# Reading an antibody interface on a DUF4332 protein

Our target was a DUF4332 domain-containing protein from Candidatus Woesearchaeota, or possibly one domain of it.

Target sequence: MNILKINTLAEAEKAMKEIGVSTEGIEQMKKKAIHKVIKLKGLDIRAANILKQQILSIGGDLACSKKASMLKGNKTDAILMGTLKQYEQLIPKLEKQPYGLQKIKEKLKSILI

The site combined a helical stretch from I45 to Q54 with the loop regions around L71 and P98, and a helical lysine, K103. The binder was an antibody Fv.

Starting sequences: VH: QVQLKQSDAELVKPGASVKISCKASGYTFTDYEIHWVKQKPEQGLDWIGYIDTEDGGTKYNEKFKDKVTLTADKSSSTASMHLNSLTSEDSAVYFCKRFDDAFDYWGQGTTLTVSS VL: DILMTQSHKFMSTSVGDRVSITCKASQDIMYLVAWYQQKPGRSPKVLIYSASNRATGVPDRFTGSGSGTDFTLTISNVQSEDLTDYFCQQQYLFPMTFGVGTKLELK

Backbone model:
């Protein structure tokens, strides 16, 4: 077995094409090969807790301060962790969420390009 | 201190349009969303929508999206709600509020009466 | 849209009593509920935000509890000025819907 360094969708596609994955299979799987760790600054603690609940439900995670996870304070920095596929699944879950999550949703869309 | 001053009560005819204003003072207007709420007697409170006072972004309750347009004017620190094609169902008290967690500031309310 | 159900439109009590007003959400809203008091002819006033946090200047006889779908506003040692209307509001999803209200009356 060999560990691959795959950082972009193009690299994921190339690796999958080389082993004979179908075009349909590549489109379904390539976003699962790219993990991104995203820092969010000054996040409303309500937004952080919503994001954590939503991303956990699809297999990613969010790190925030202990104070914010205990529903205390106003703001937190956060570290969002997931594959591009998980972020793609996260976006519709934020469609009607308040506390600045509409703007975070739009930023996630731009990162998926 | 923080104050949201709404425009005076309105008596208007069906089919007209009206603008209800909400002038903010005592804080940085662009730091907080302004939310709007409708209250009819015996029918409780309805959330209408909000406006982001910094960039003008809005979100509407679907039941009001064709009735209401929200705007904000940074230079006058004033949020406004425009209601069109008025009917008797639009007769209510309308509130603006600064959206916050520990400090919830409401305007005094504007009574709209739609009568022929 | 999330339905917020306050099961009692009217509740009777006496000064000095302890009363609990309930609100049930039609789906899990985490802790994202606010409680409001409204006196006749006045704007609503927030009592509780995020299920259990008292807003600034609110007496400690007002307490909020609950999470998920079931929420409670408790008023200990009811005062005459507390005999008015109370609303819950979910703040989890747009539109941020309200309960129909509970009117607290003198027994």

H: marks the binder's heavy chain and L: its light chain, while target residues have no prefix. Numbering runs sequentially along each chain. Nothing was measured experimentally; all structures and binding effects were computational predictions.

## 1. H:K59G and L:L93M

H:K59, in CDR-H2, only grazed E95 and Q102, while L:L93, in CDR-L3, rested against K96 and Q97. Looking at H:K59G with L:L93M, the predicted binding verdict was favorable, and both were carried forward.

The glycine made no lasting contact, and the methionine kept only K96. These contacts did not explain the gain.

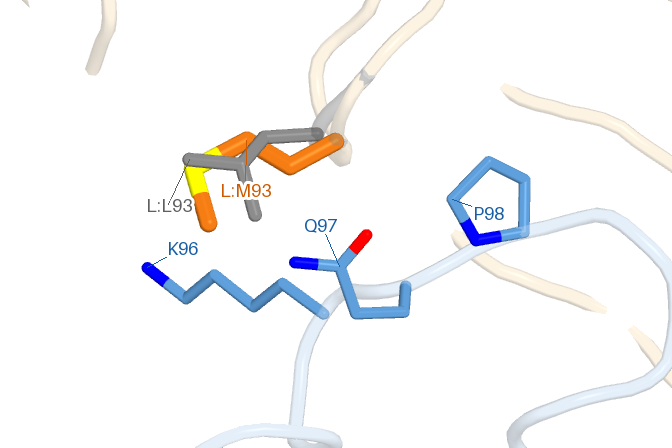
L:L93M near K96, Q97 and P98, with the old side chain gray, the new one orange and target residues blue. In every panel, a dashed line is a polar contact in that particular model; the description keeps to bonds found in a majority of the models.

## 2. L:Y31N, L:L32I and L:S50T

In CDR-L1, L:Y31 lay against R46 and L71, and L:L32 against R46 and I50. L:S50, in CDR-L2, brushed R46. With L:Y31N, L:L32I and L:S50T, modelled binding showed a loss relative to the running best.

The isoleucine added Y99, and H:D101 gained a salt bridge to R46. But the asparagine hardly reached L71 and the threonine lost touch, so reduced packing may have outweighed those additions.

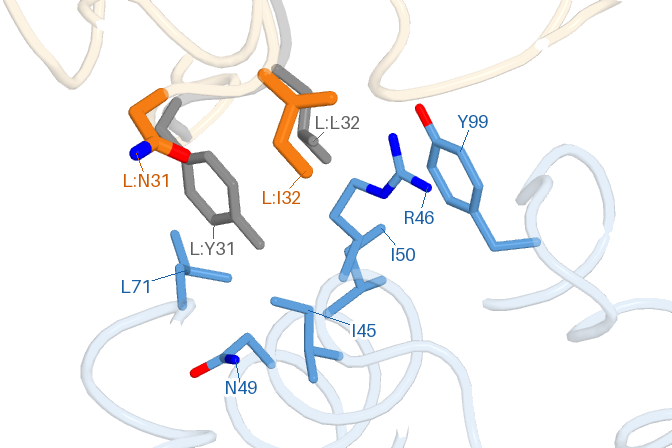
L:L32I and L:Y31N near R46, I50, L71 and Y99.

## 3. H:F99E and H:D101Q

In CDR-H3, H:F99 leaned on Y99, and H:D101 skimmed R46 and N74. For H:F99E with H:D101Q, predicted affinity went up, and both joined the running best.

The glutamate kept Y99 and formed a salt bridge with R46, despite the like charge of nearby D44. The glutamine packed against I45 and R46 and hydrogen-bonded to N74 and the G73 backbone. L:M96 also reached Y99. The loop's charge now seemed better placed, though neither substitution was tested alone.

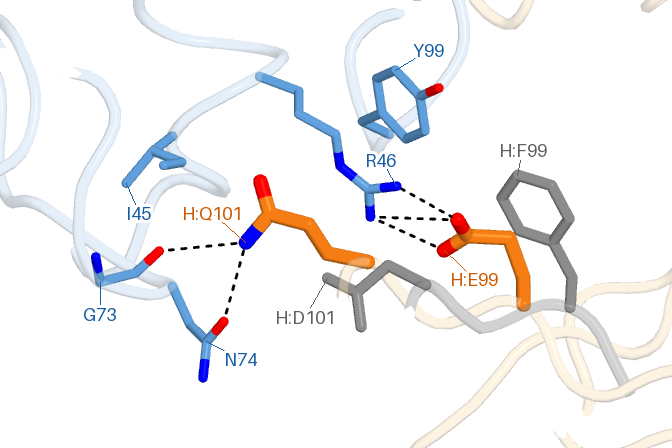
H:D101Q and H:F99E near I45, R46, G73, N74 and Y99.

## 4. L:Y92V and L:F94Q

In CDR-L3, L:Y92 contacted I50 and Q97 and hydrogen-bonded to Q54. L:F94 covered K96, Q97 and P98, with a backbone-to-backbone hydrogen bond to K96. It seemed that L:Y92V and L:F94Q, placed in the running best, were strongly unfavorable to predicted binding.

The valine made only glancing contacts, and the glutamine gave up P98 and the K96 bond. The antibody shifted, bringing H:E33 in but breaking L:Q91's bond to Y99. The rings had probably helped seat the loop.

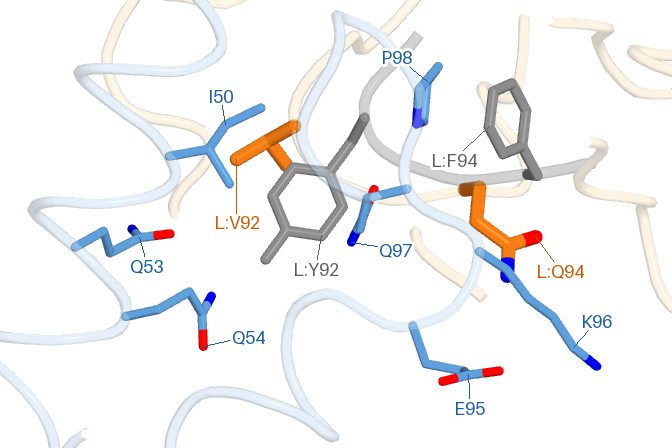
L:F94Q and L:Y92V near I50, Q54, K96, Q97 and P98.

## 5. H:Q101Y and L:N53K

H:Q101 sat against I45 and R46, bonded to G73 and N74, while L:N53, in CDR-L2, grazed L71. For H:Q101Y with L:N53K, the computed binding verdict was unfavorable.

The lysine packed against L71 and bonded to its backbone. The tyrosine retained packing but made neither of the glutamine's hydrogen bonds here, suggesting that a flexible amide suited this spot better than a ring.

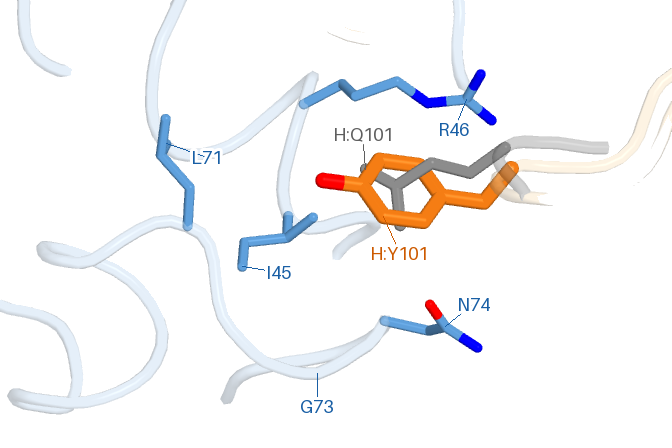
H:Q101Y near I45, R46, G73 and N74.

## 6. L:Y31F and L:Y92F

L:Y31 now rested on N49 and L71, and L:Y92 spanned I50, Q97 and Q54. Removing both hydroxyls, through L:Y31F and L:Y92F, gave a loss in predicted binding against the running best.

L:F31 kept the same contacts, whereas L:F92 retained only I50. That pointed to the Q54 hydrogen bond as useful, without isolating its contribution.

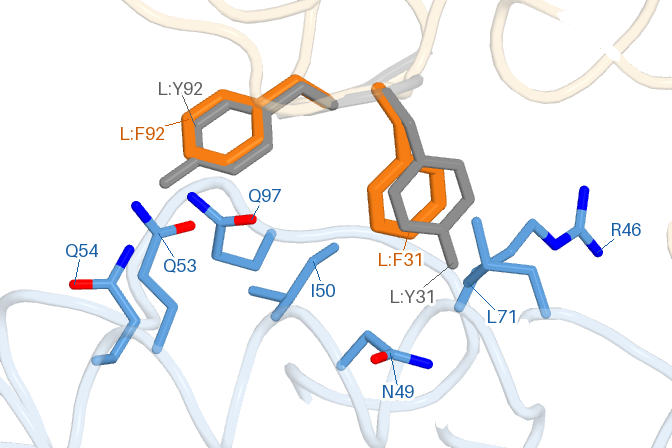
L:Y92F and L:Y31F near N49, I50, Q54 and L71.

## 7. L:Q91L, L:M93H and L:M96I

Along CDR-L3, L:Q91 bonded through its backbone to Y99, L:M93 touched K96, and L:M96 lay against P98 and Y99. With L:Q91L, L:M93H and L:M96I, predicted affinity went sharply down.

The backbone bond survived, and the histidine added a bond to Q97. However, the shorter, branched isoleucine lost contact, and H:Q101 lost its bonds to G73 and N74. Methionine's reach may have helped hold both loops against the target.

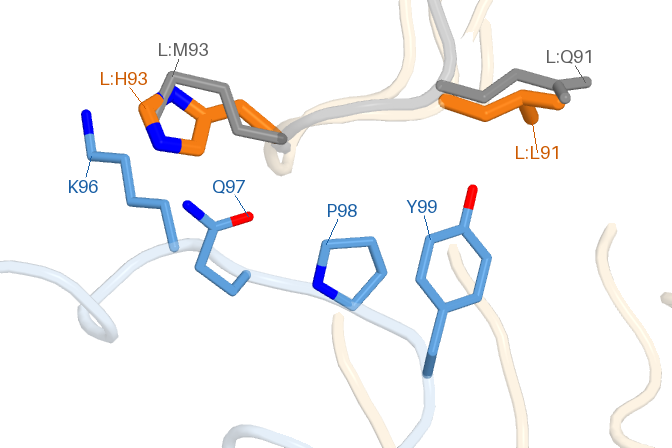
L:M93H and L:Q91L near K96, Q97, P98 and Y99.

## 8. L:D28E, L:Y31H and L:Y92G

L:D28, in CDR-L1, brushed Q53, L:Y31 touched N49 and L71, and L:Y92 reached I50, Q97 and Q54. Together, L:D28E, L:Y31H and L:Y92G appeared highly unfavorable to modelled binding.

The glutamate remained peripheral, the histidine kept only L71, and H:Q101 released N74. Glycine had no side chain to cover I50 or reach Q54, plausibly a major cost.

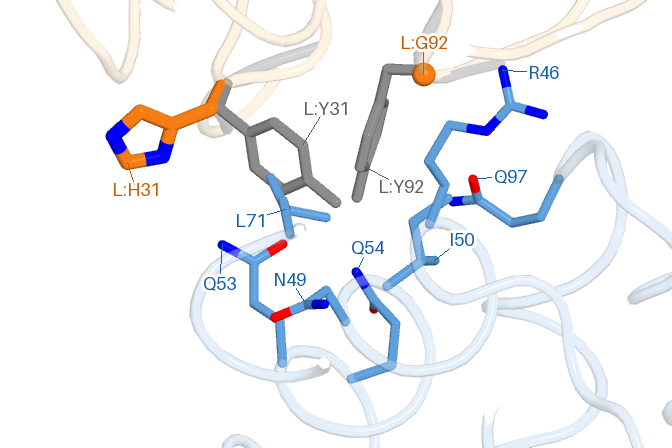
L:Y92G and L:Y31H near N49, I50, Q54 and L71.

## 9. L:Y31M and L:L32M

L:Y31 contacted N49 and L71, and its neighbor L:L32 contacted R46 and I50. Looking at L:Y31M with L:L32M, the predicted binding verdict was unfavorable.

L:M32 added L71, and hydrogen bonds appeared from L:N53 to the L71 backbone and from L:Y92 to Q53. Yet L:M31 scarcely met L71, and that weakened hold may have mattered more.

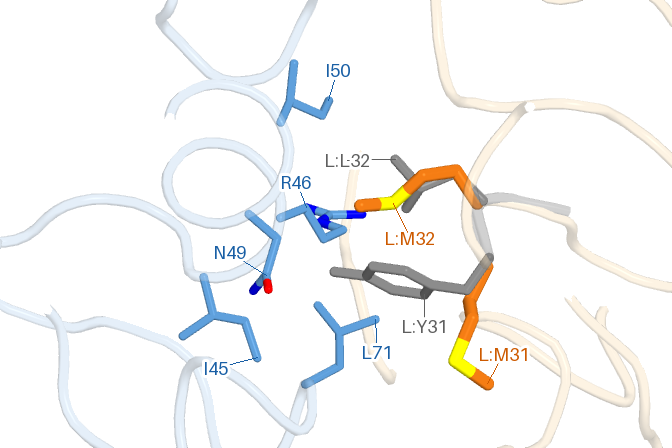
L:L32M and L:Y31M near R46, N49, I50 and L71.

## 10. H:D100E and L:Y92N

H:D100, in CDR-H3, skimmed R46, while L:Y92 packed against I50 and Q97 and bonded to Q54. For the variant carrying H:D100E and L:Y92N, computed binding fell short of the running best.

The glutamate found no stable partner, although L:D28 gained a bond to Q53. The asparagine was polar but apparently too short to replace tyrosine's packing or its bond to Q54.

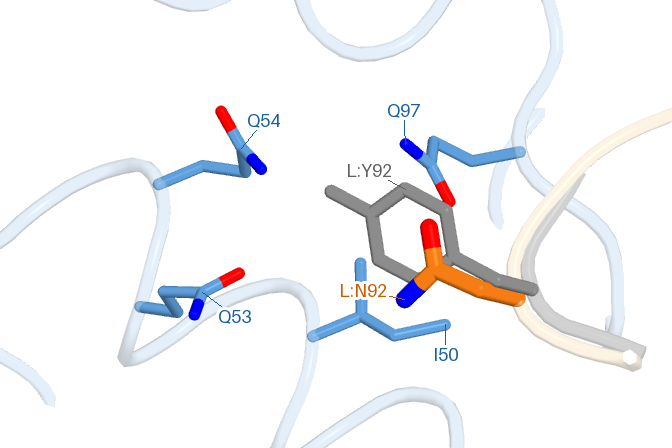
L:Y92N near I50, Q53, Q54 and Q97.

## 11. L:Y31I, L:Y92K and L:F94Y

L:Y31 touched N49 and L71, L:Y92 touched I50, Q97 and Q54, and L:F94 lay along K96 to P98. With L:Y31I, L:Y92K and L:F94Y, predicted affinity went down.

The isoleucine kept only L71. The lysine retained I50 but bonded to Q53 rather than Q54. L:Y94 preserved the K96 backbone bond while losing Q97, and H:Q101 released N74. With losses so scattered, no single substitution could be blamed.

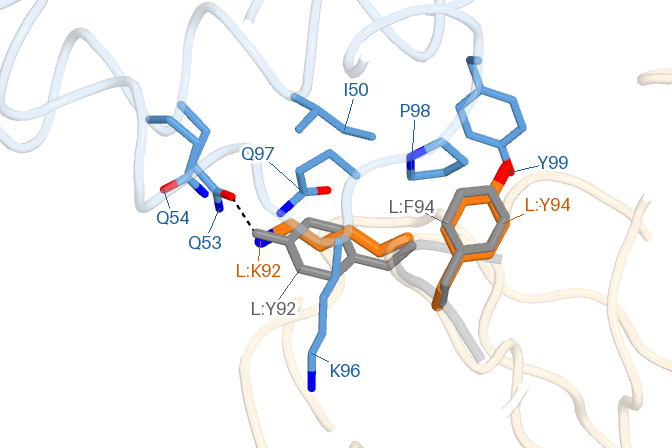
L:Y92K and L:F94Y near I50, Q53, K96 and P98.

## 12. H:E99G and H:Q101Y

H:E99 paired with R46 and touched Y99, close to D44, while H:Q101 engaged I45, R46, G73 and N74. In the running best, H:E99G and H:Q101Y seemed unfavorable to predicted binding.

This time the tyrosine kept the hydrogen bonds to G73 and N74, though it lost I45. The glycine made no lasting contact. Relief from D44's like charge apparently did not repay the missing salt bridge and packing.

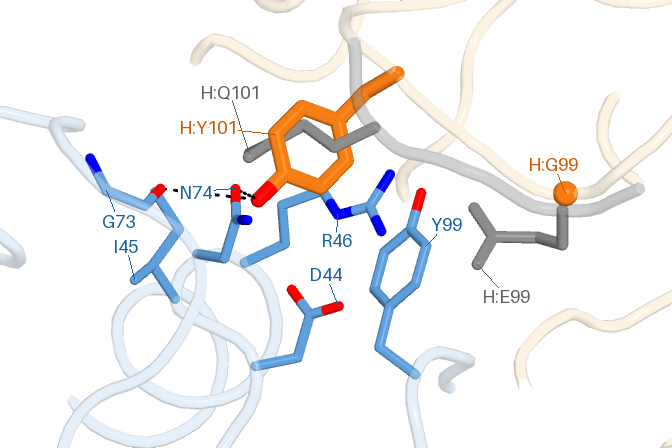
H:Q101Y and H:E99G near D44, R46, G73, N74 and Y99.

## 13. H:D52T, L:L32H and L:Y92N

H:D52, in CDR-H2, formed a salt bridge with K103. L:L32 rested on R46 and I50, and L:Y92 on I50 and Q97, bonded to Q54. For H:D52T, L:L32H and L:Y92N, the modelled binding verdict was strongly unfavorable.

The histidine added a bond to N49, but L:M30 lost that residue. The threonine let go of K103, and the asparagine again made only faint contacts. Weakening separate anchors together probably deepened the loss.

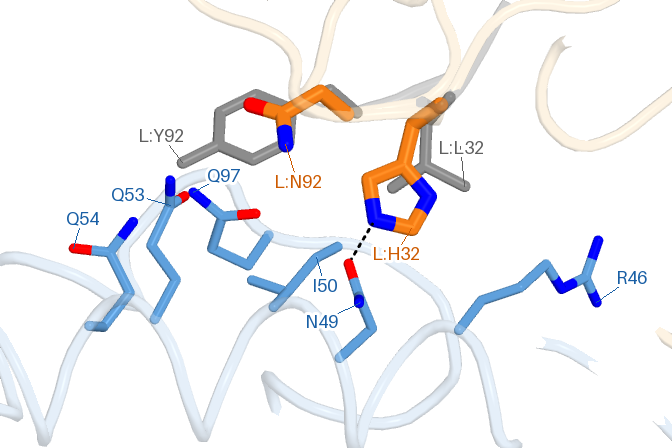
L:Y92N and L:L32H near R46, N49, I50 and Q54.

## 14. L:D28F and L:Y31T

L:D28 grazed Q53, and L:Y31 leaned on N49 and L71. When we examined L:D28F with L:Y31T, the result was a loss in predicted binding relative to the running best.

The phenylalanine packed against Q53, and L:L32 reached L71. The small threonine, however, hardly met L71, again suggesting that L:31 needed reach.

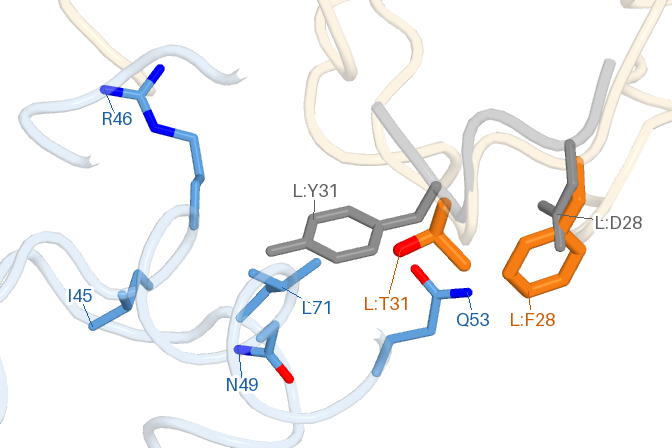
L:Y31T and L:D28F near N49, Q53 and L71.

## 15. H:E99W and L:M30H

H:E99 engaged R46 and Y99, while L:M30, in CDR-L1, lay across N49, I50 and Q53. With H:E99W and L:M30H, computed affinity dropped steeply.

The tryptophan kept Y99 but could not form the salt bridge, and the histidine kept only Q53. H:Q101 traded its G73 bond for one to R46. Losing both charge pairing and nonpolar cover on this helix was the likely cost.

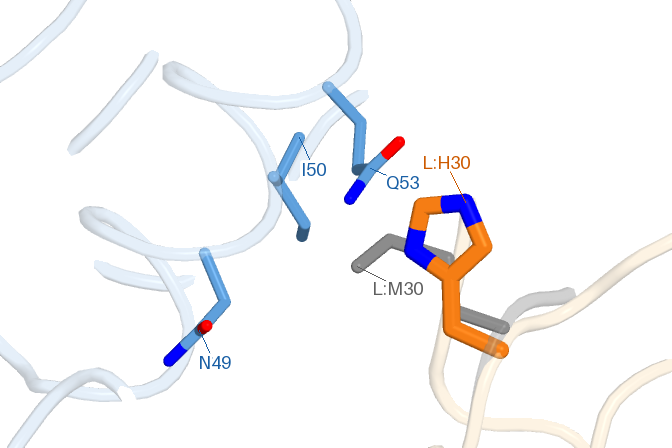
L:M30H near N49, I50 and Q53.

## 16. H:D52Y and L:L32R

H:D52 paired with K103, and L:L32 nestled against R46 and I50. The combination of H:D52Y and L:L32R seemed very unfavorable to predicted binding.

The tyrosine merely packed against K103, while the arginine left R46 and bonded to Q97. The antibody moved, letting H:E54 pair with K103 but pulling L:M30 off N49 and I50. A positive charge beside R46 may have encouraged that shift.

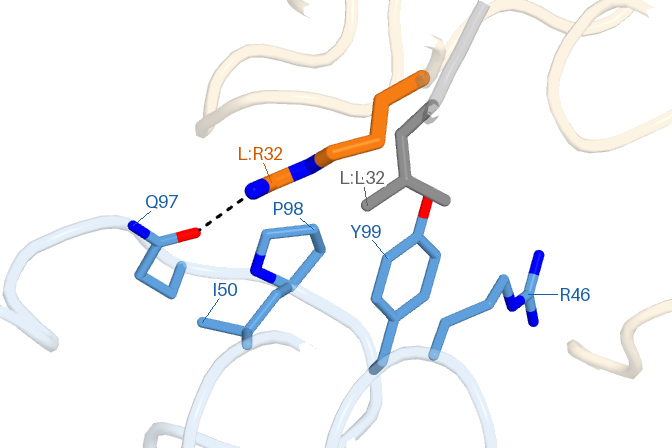
L:L32R near R46, I50 and Q97.

## 17. L:M30L, L:Y31R and L:F94Y

L:M30 covered N49, I50 and Q53, L:Y31 touched N49 and L71, and L:F94 lay along K96 to P98. Looking at L:M30L, L:Y31R and L:F94Y, the predicted binding verdict was favorable, and all were kept.

The leucine and tyrosine preserved their predecessors' contacts. The arginine packed against L71 and hydrogen-bonded to the M70 backbone. L:L32 and L:S50 also closed on L71, and L:N53 bonded to its backbone. A firmer grip there plausibly explained the gain, though the substitutions were not separated.

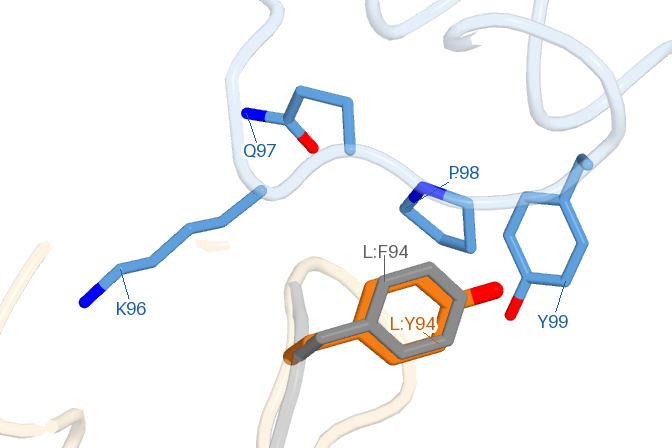
L:F94Y near K96, Q97, P98 and Y99.

## What the predictions favored

Design 17 was the overall best, with a confidently modelled interface and predicted binding far better than the start. It carried H:K59G, H:F99E, H:D101Q, L:M30L, L:Y31R, L:L93M and L:F94Y.

Final sequences: VH: QVQLKQSDAELVKPGASVKISCKASGYTFTDYEIHWVKQKPEQGLDWIGYIDTEDGGTGYNEKFKDKVTLTADKSSSTASMHLNSLTSEDSAVYFCKREDQAFDYWGQGTTLTVSS VL: DILMTQSHKFMSTSVGDRVSITCKASQDILRLVAWYQQKPGRSPKVLIYSASNRATGVPDRFTGSGSGTDFTLTISNVQSEDLTDYFCQQQYMYPMTFGVGTKLELK

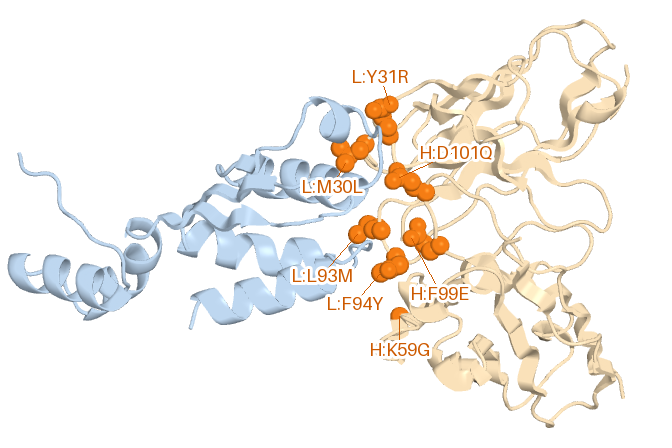
The final complex, with the target pale blue, the binder pale orange and side chains that differ from the start as orange spheres.

Because substitutions always came in groups, preferences at single positions remained inferences. On the heavy chain, the predictions favored acids facing the target's positive charges: H:D52 and H:D55 at K103, and H:E99 at R46. Beside them, they favored glutamine at H:101, reaching G73 and N74.

On the light chain, they favored nonpolar side chains at L:30 and L:32 over I50, and a long hydrogen-bond donor at L:31 for M70 and L71. CDR-L3 did best with tyrosine at L:92 for I50 and Q54, an aromatic ring at L:94 along K96 to P98, and methionine at L:96 against P98 and Y99.

They argued against removing the acids at H:52 or H:99, replacing L:Y92, shortening L:31, or putting a positive charge at L:32. New contacts elsewhere did not make up for giving up these anchors.